Biochemist: The target is protein MIX23 from Spirurina, or possibly one domain of it. Its sequence is: MGEKNVDCSDLMAFQDALGKMRLIDDKILFELNCALPSSSFSANINKGEICKQIHLQLVKIRAERMDLIRRCVNENQENVARLRKGDASPGDVRLAQNTLRLIKSEMDVEGIVNERSEQAVHDRCRAFL

The starting design is a 63-residue minibinder: NKTIAKTKRDIAEAQAQIAAVKFYLETTPKGADPEARTQAEFALKRLQARLKNLKRMLEIYEA

This is the structural model for those sequences.
């Protein structure tokens, strides 16, 4: 719900919302590291359930970030198309295209964030997932 | 303007963080803590992508 209220025409608001959602990964991984230290020999009974729940939380917030990015890409693609059909100056079209490229580039950052989170889960949870 | 000034501060911060992570990777033996090294490598990739995006934001705001 929070991502649906983000104004995709406001680049600063988009960046702020996405950044806050990426911090949630850090919090989830902190919880994992507290519950399952890498060198632990503790009993394994609840570790599988902890690993599954942590992974579900990561998948959920990842999906929410992706929905925000996809929506803002779509809205900015429509804006570029509208400006191209109208009487907008070449400078205005270039600015809109640059904004769209920036929003699209957040997919590359998502790849890095997601790979790191998956690696962290694998490092702690490989026997249980 | 406040938006441009903030973006310039964020660029400088990202550049400093990149330098710190590169220094760690250059001075720390690969076998000393493989998990920490993997996390530093992800941090470097993320910071470099963030720096690229911040420079694009600055171009947009200054246009």
């Amino acid at each position: 719900m929070g991502e649906k209220n983000v104004d995709c025409s406001d680049l600063m608001a988009f960046q702020d919302a996405l950044g806050k959602m990426r911090l949630i990964d850090d919090k989830i991984l902190f919880e994992l590291n507290c519950a399952l230290p890498s060198s632990s020999f503790s009993a394994n009974i609840n570790k599988g359930e902890i690993c599954k729940q942590i992974h579900l939380q990561l998948v959920k917030i990842r999906a929410e970030r992706m929905d925000l990015i996809r929506r803002c890409v779509n809205e900015n693609q429509e804006n570029v198309a509208r400006l191209r059909k109208g009487d907008a100056s070449p400078g205005d079209v270039r600015l809109a295209q640059n904004t769209l490229r920036l929003i699209k580039s957040e997919m590359d950052v998502e790849g890095i964030v997601n790979e790191r989170s998956e690696q962290a889960v694998h490092d702690r949870c490989r026997a249980f997932l | 303007n406040k938006t441009i000034a903030k973006t310039k501060r964020d660029i400088a911060e990202a550049q400093a963080q990149i330098a710190a992570v590169k220094f760690y990777l250059e001075t720390t033996p690969k076998g000393a803590d493989p998990e920490a090294r993997t996390q530093a490598e992800f941090a470097l990739k993320r910071l470099q992508a963030r720096l690229k995006n911040l420079k694009r934001m600055l171009e947009i705001y200054e246009a």

Where does it sit?

Structural biologist: On a mostly helical site, formed by target residues from L95 to R124 and a patch around M12. Binder helix 2 makes most of the contacts, while helix 1 lies by target M12. All the structures and outcomes here are computed, and none is confirmed by experiment.

Biochemist: Binder I60, in helix 2, rests against target L95, N98 and L102. Is the I60->Q mutant a weaker or stronger partner for the target?

Structural biologist: Much weaker, by prediction, with no reliable placement on the target. A polar amide probably substitutes poorly for a hydrocarbon against those leucines.

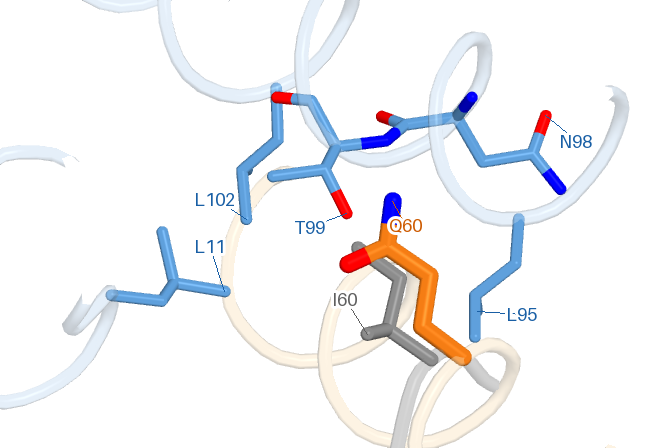
I60->Q overlaid on the parent's pose near target L95, N98 and L102, with the old side chain gray, the new one orange and target residues blue. In every panel, a dashed line is a polar contact in that particular model; the text goes by what most predictions agree on, which may be fewer bonds.

Biochemist: Binder F42, also in helix 2, lies against target E115, R116 and Q119. Would F42->Y make the binder better?

Structural biologist: Probably not; it is predicted to be far worse. The docking becomes uncertain, so the contacts can't explain why an added hydroxyl costs this parent so much.

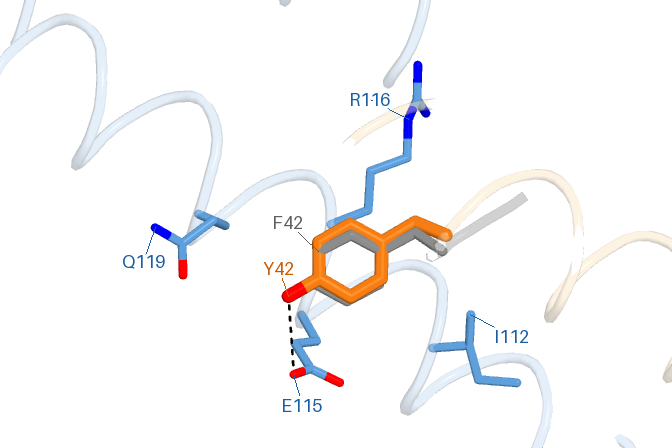
F42->Y with target I112, E115, R116 and Q119.

Biochemist: Binder Y61 only grazes target L11 and M12. Is binding better after Y61->I, or not?

Structural biologist: Not. Predicted binding is far worse, and no dependable pose emerges. Such light contact hardly explains that, though a beta-branched residue may suit the end of helix 2 less well.

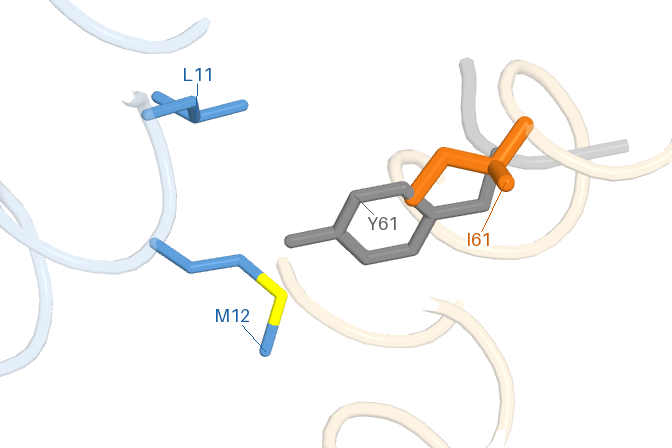
Y61->I beside target L11 and M12.

Biochemist: Take the binder's ring by target R116 and its isoleucine by target L95 together. Verdict on F42->R with I60->T?

Structural biologist: Strongly detrimental in the prediction, which can't place the binder with confidence. Arginine might repel target R116, and threonine offers less nonpolar surface, but their effects can't be separated.

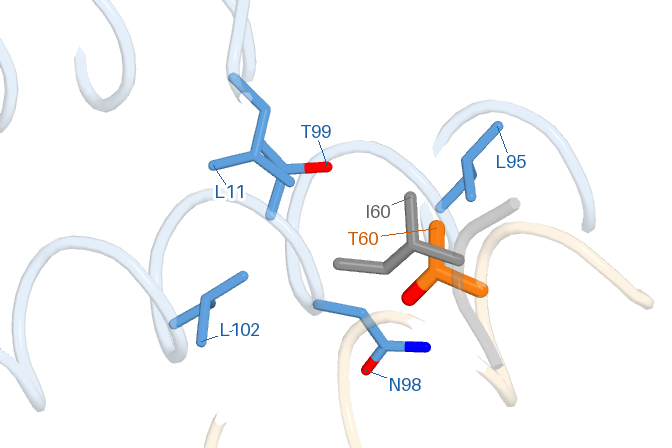
I60->T overlaid on the parent's pose near target L95, N98 and L102.

Biochemist: I60->A with Y61->I changes the binder's neighboring contacts with target L95 and L102, and with L11 and M12. Does the pair reduce affinity?

Structural biologist: Yes, predicted affinity falls sharply, and the arrangement is unresolved. Alanine may leave a gap against the leucines, though Y61->I is already damaging alone.

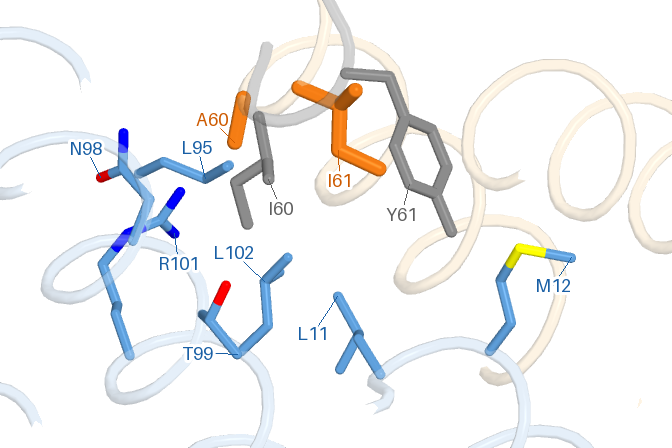
I60->A and Y61->I with target L11, M12, L95 and L102.

Biochemist: Binder K6, in helix 1, touches target M12, and binder R56, in helix 2, touches target L102. Is the mutant with K6->Q and R56->E a weaker or stronger partner?

Structural biologist: Apparently neither; it is predicted to be about level, so the parent stays. Neither new residue keeps a steady target contact. The old contacts may matter little, or opposing effects may cancel.

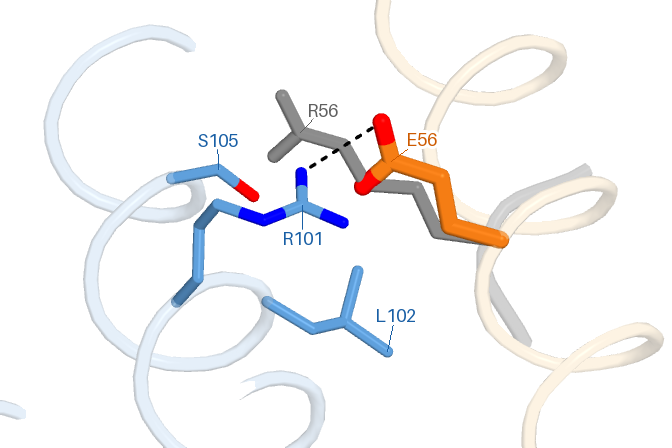
R56->E near target R101, L102 and S105.

Biochemist: Binder E35, in helix 2, forms a salt bridge with target R124 but sits near the like charge of D123. Would E35->H make the binder better?

Structural biologist: Probably not; the computed result is worse, with no trustworthy pose. Histidine is mostly neutral, so losing the bridge may outweigh any relief from repulsion.

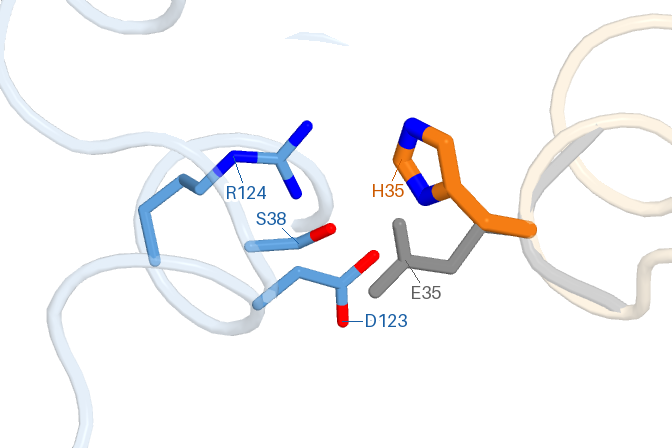
E35->H overlaid on the parent's pose near target D123 and R124.

Biochemist: Binder M57, in helix 2, nestles against target Q15 and L102. Is binding better after M57->I, or not?

Structural biologist: Not. It's worse as modelled. Isoleucine reaches the same residues, so the contacts don't explain the loss. Perhaps flexible methionine fits them better than a branched chain does.

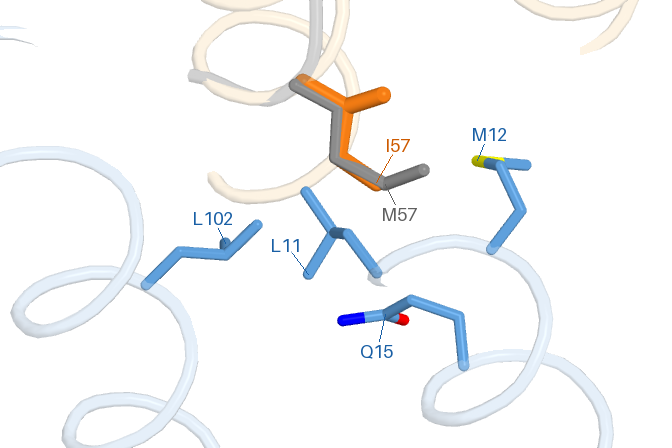
M57->I with target L11, M12, Q15 and L102.

Biochemist: Back to binder F42, lying across target E115, R116 and Q119. Verdict on F42->V?

Structural biologist: Predicted to be very detrimental, without a convincing docked position. In this parent, valine may be too short to cover the carbon stems of those polar side chains.

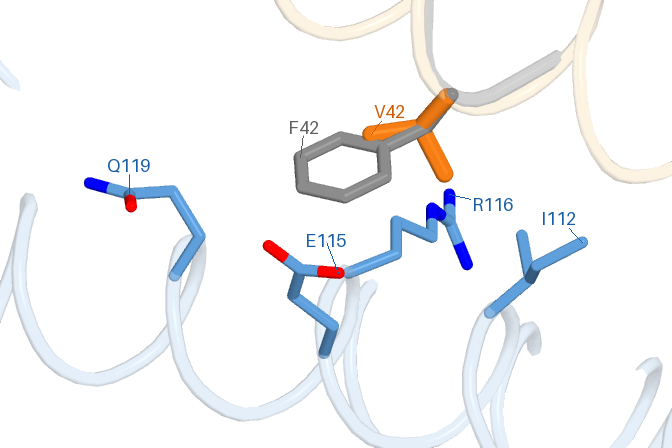
F42->V overlaid on the parent's pose near target E115, R116 and Q119.

Biochemist: Binder R46, midway along helix 2, leans on target V113. Does R46->K reduce the binder's affinity?

Structural biologist: Yes, computed affinity drops steeply, and the binder's placement is in doubt. Lysine keeps the charge, so arginine's broad, flat end may be what matters against the valine.

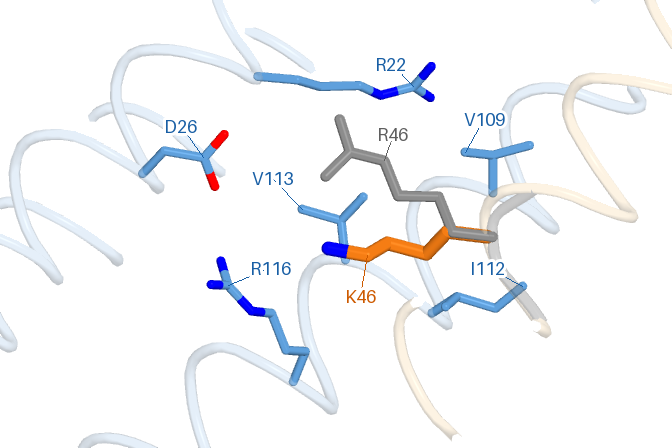
R46->K overlaid on the parent's pose near target V109, V113 and R116.

Biochemist: The parent is still the starting design, with its R56 against target L102. Is the R56->M mutant a weaker or stronger partner?

Structural biologist: Much stronger, by prediction, and it becomes the parent. Binder M56 lies against both target R101 and L102. An uncharged, nonpolar chain can plausibly cover the leucine and the arginine's stem without repulsion.

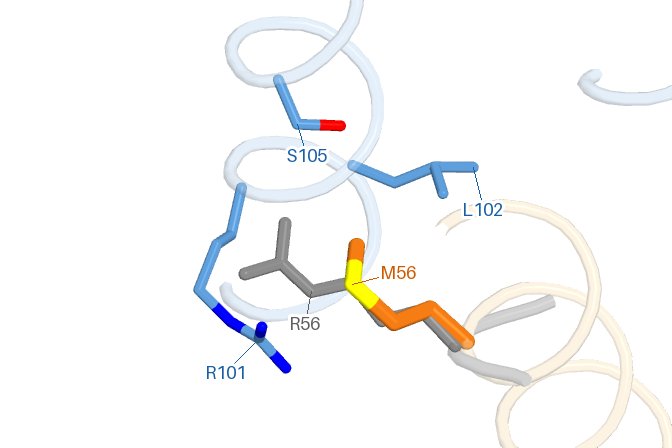
R56->M with target R101, L102 and S105.

Biochemist: In that new parent, binder K6 rests on target M12. Would K6->R make the binder better?

Structural biologist: Probably, yes; the prediction improves, and the mutation is carried forward. Binder R6 still touches target M12 and adds a salt bridge to D16, which likely reflects arginine's longer reach. Target M12 also gains contact with binder M57 while losing its packing with binder T3.

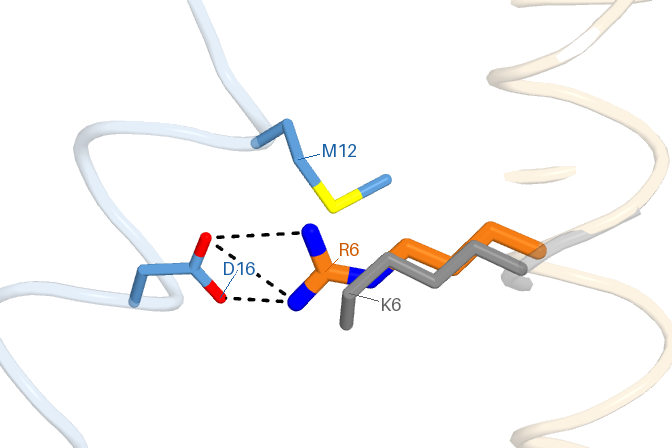
K6->R with target M12 and D16.

Biochemist: Binder T3, in helix 1, now just brushes target M12. Binder R46 touches target V113, close to the like charge of R116. Is binding better after T3->K with R46->Y, or not?

Structural biologist: Better, yes, as modelled, and both join the parent. Binder K3 forms a salt bridge with target D10 and lies against M12, while binder Y46 covers target V109 and V113. The new bridge, the ring's packing and less repulsion from target R116 could all help, but neither mutation can be credited alone. The gain comes despite binder E35 now sitting close to target D123.

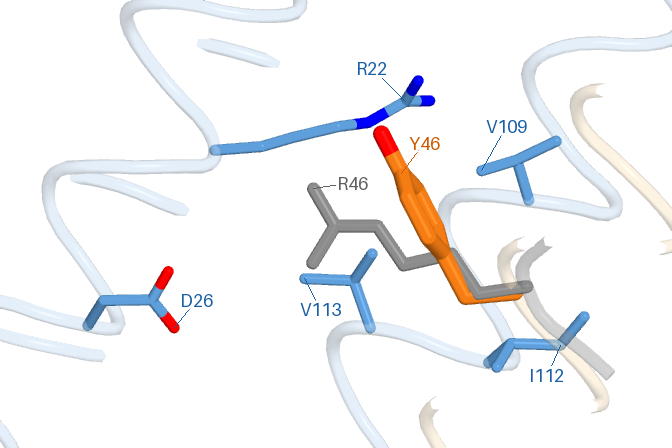
R46->Y with target V109, I112 and V113.

Biochemist: Here binder F42 still meets target E115, R116 and Q119, and binder I60 meets target L95, N98, T99 and L102. Verdict on F42->V with I60->Y?

Structural biologist: Heavily detrimental, by prediction, leaving no credible pose. Tyrosine may be too bulky at binder position 60, but F42->V does badly alone in the starting design and could account for the loss.

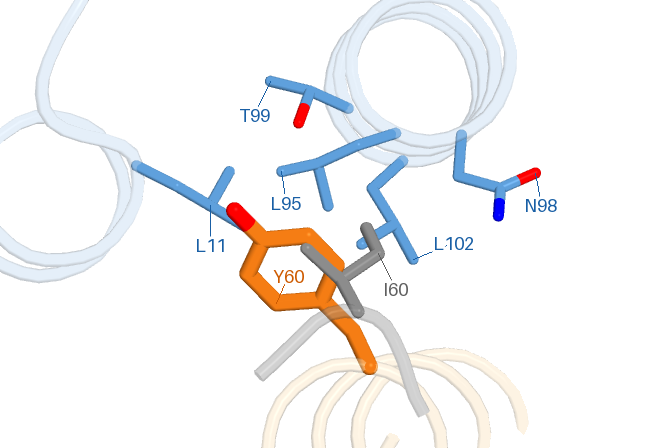
I60->Y with target L95, N98, T99 and L102.

Biochemist: Binder F42 has those same partners, and binder M57 touches target L11, Q15 and L102. Does F42->P with M57->Q reduce affinity?

Structural biologist: Yes, affinity is expected to decrease. Binder P42 retains only target R116, and binder Q57 keeps target L11 and L102 but loses Q15. Binder K3 also loses its bridge to target D10, although binder Y61 settles against target L11 and M12, and binder E35 is no longer close to target D123. Reduced packing at the mutated positions and proline's strain on the helix are both plausible causes.

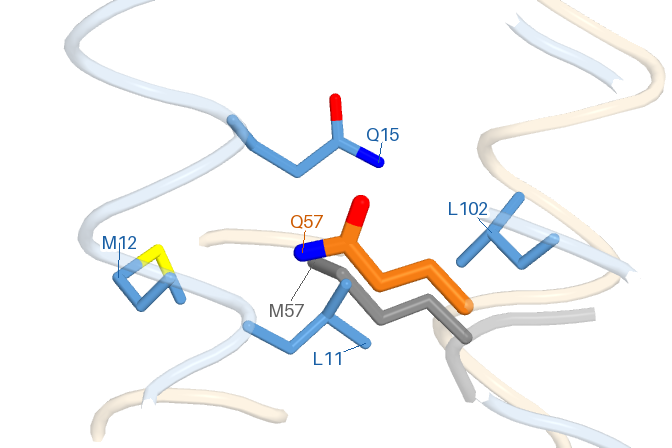
M57->Q with target L11, M12, Q15 and L102.

Biochemist: The parent keeps F42 against target E115, R116 and Q119, and its M56 against target R101 and L102. Is the mutant with F42->Y and M56->Q a weaker or stronger partner?

Structural biologist: Apparently neither; predicted binding is about the same, and the parent stays. Binder Y42 keeps the ring's contacts, while binder Q56 touches only target L102. Since F42->Y alone is far worse in the starting design, the improved interface may cushion it here, or the accompanying mutation may compensate.

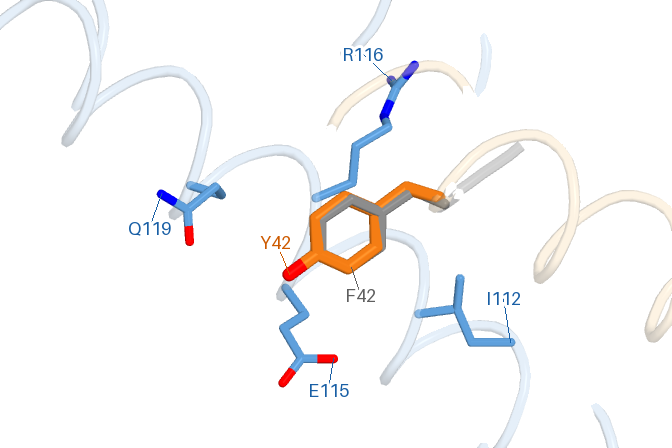
F42->Y beside target I112, E115, R116 and Q119.

Biochemist: Which design comes out best overall?

Structural biologist: The one carrying T3->K, K6->R, R46->Y and R56->M. It is predicted to be far better than the starting design, and its interface is modelled with confidence. Its sequence is: NKKIARTKRDIAEAQAQIAAVKFYLETTPKGADPEARTQAEFALKYLQARLKNLKMMLEIYEA

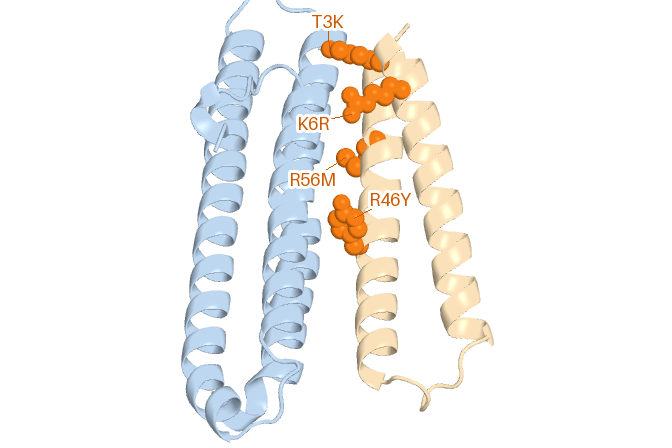
The whole final complex, with the target pale blue, the binder pale orange and the side chains that differ from the start as orange spheres.

Biochemist: So what does this target want from a binder?

Structural biologist: The predictions favor a largely nonpolar face on binder helix 2. That means a ring at position 42 over target E115, R116 and Q119, and a broad side chain such as tyrosine at 46 over target V109 and V113. Around target L102, they favor binder methionines at 56 and 57 and isoleucine at 60, with R56->M giving the clearest single gain.

Polar contacts complete the favored interface. Binder K3 and R6 pair with target D10 and D16, and binder E35 with target R124. Binder Y61 hydrogen-bonds to the backbone of target M12. Binder N53 hydrogen-bonds to target S105 and E106, while binder Q39 and K45 rest on target R116 and I112, though no mutant tests those three binder positions.

The predictions argue against I60->Q, F42->V, R46->K and Y61->I, and less severely against E35->H and M57->I. Other replacements at binder position 60, arginine or proline at 42, and glutamine at 57 also fare poorly, but appear only in double mutants. Tyrosine at 42 depends on the rest of the design, so phenylalanine is the safer predicted choice.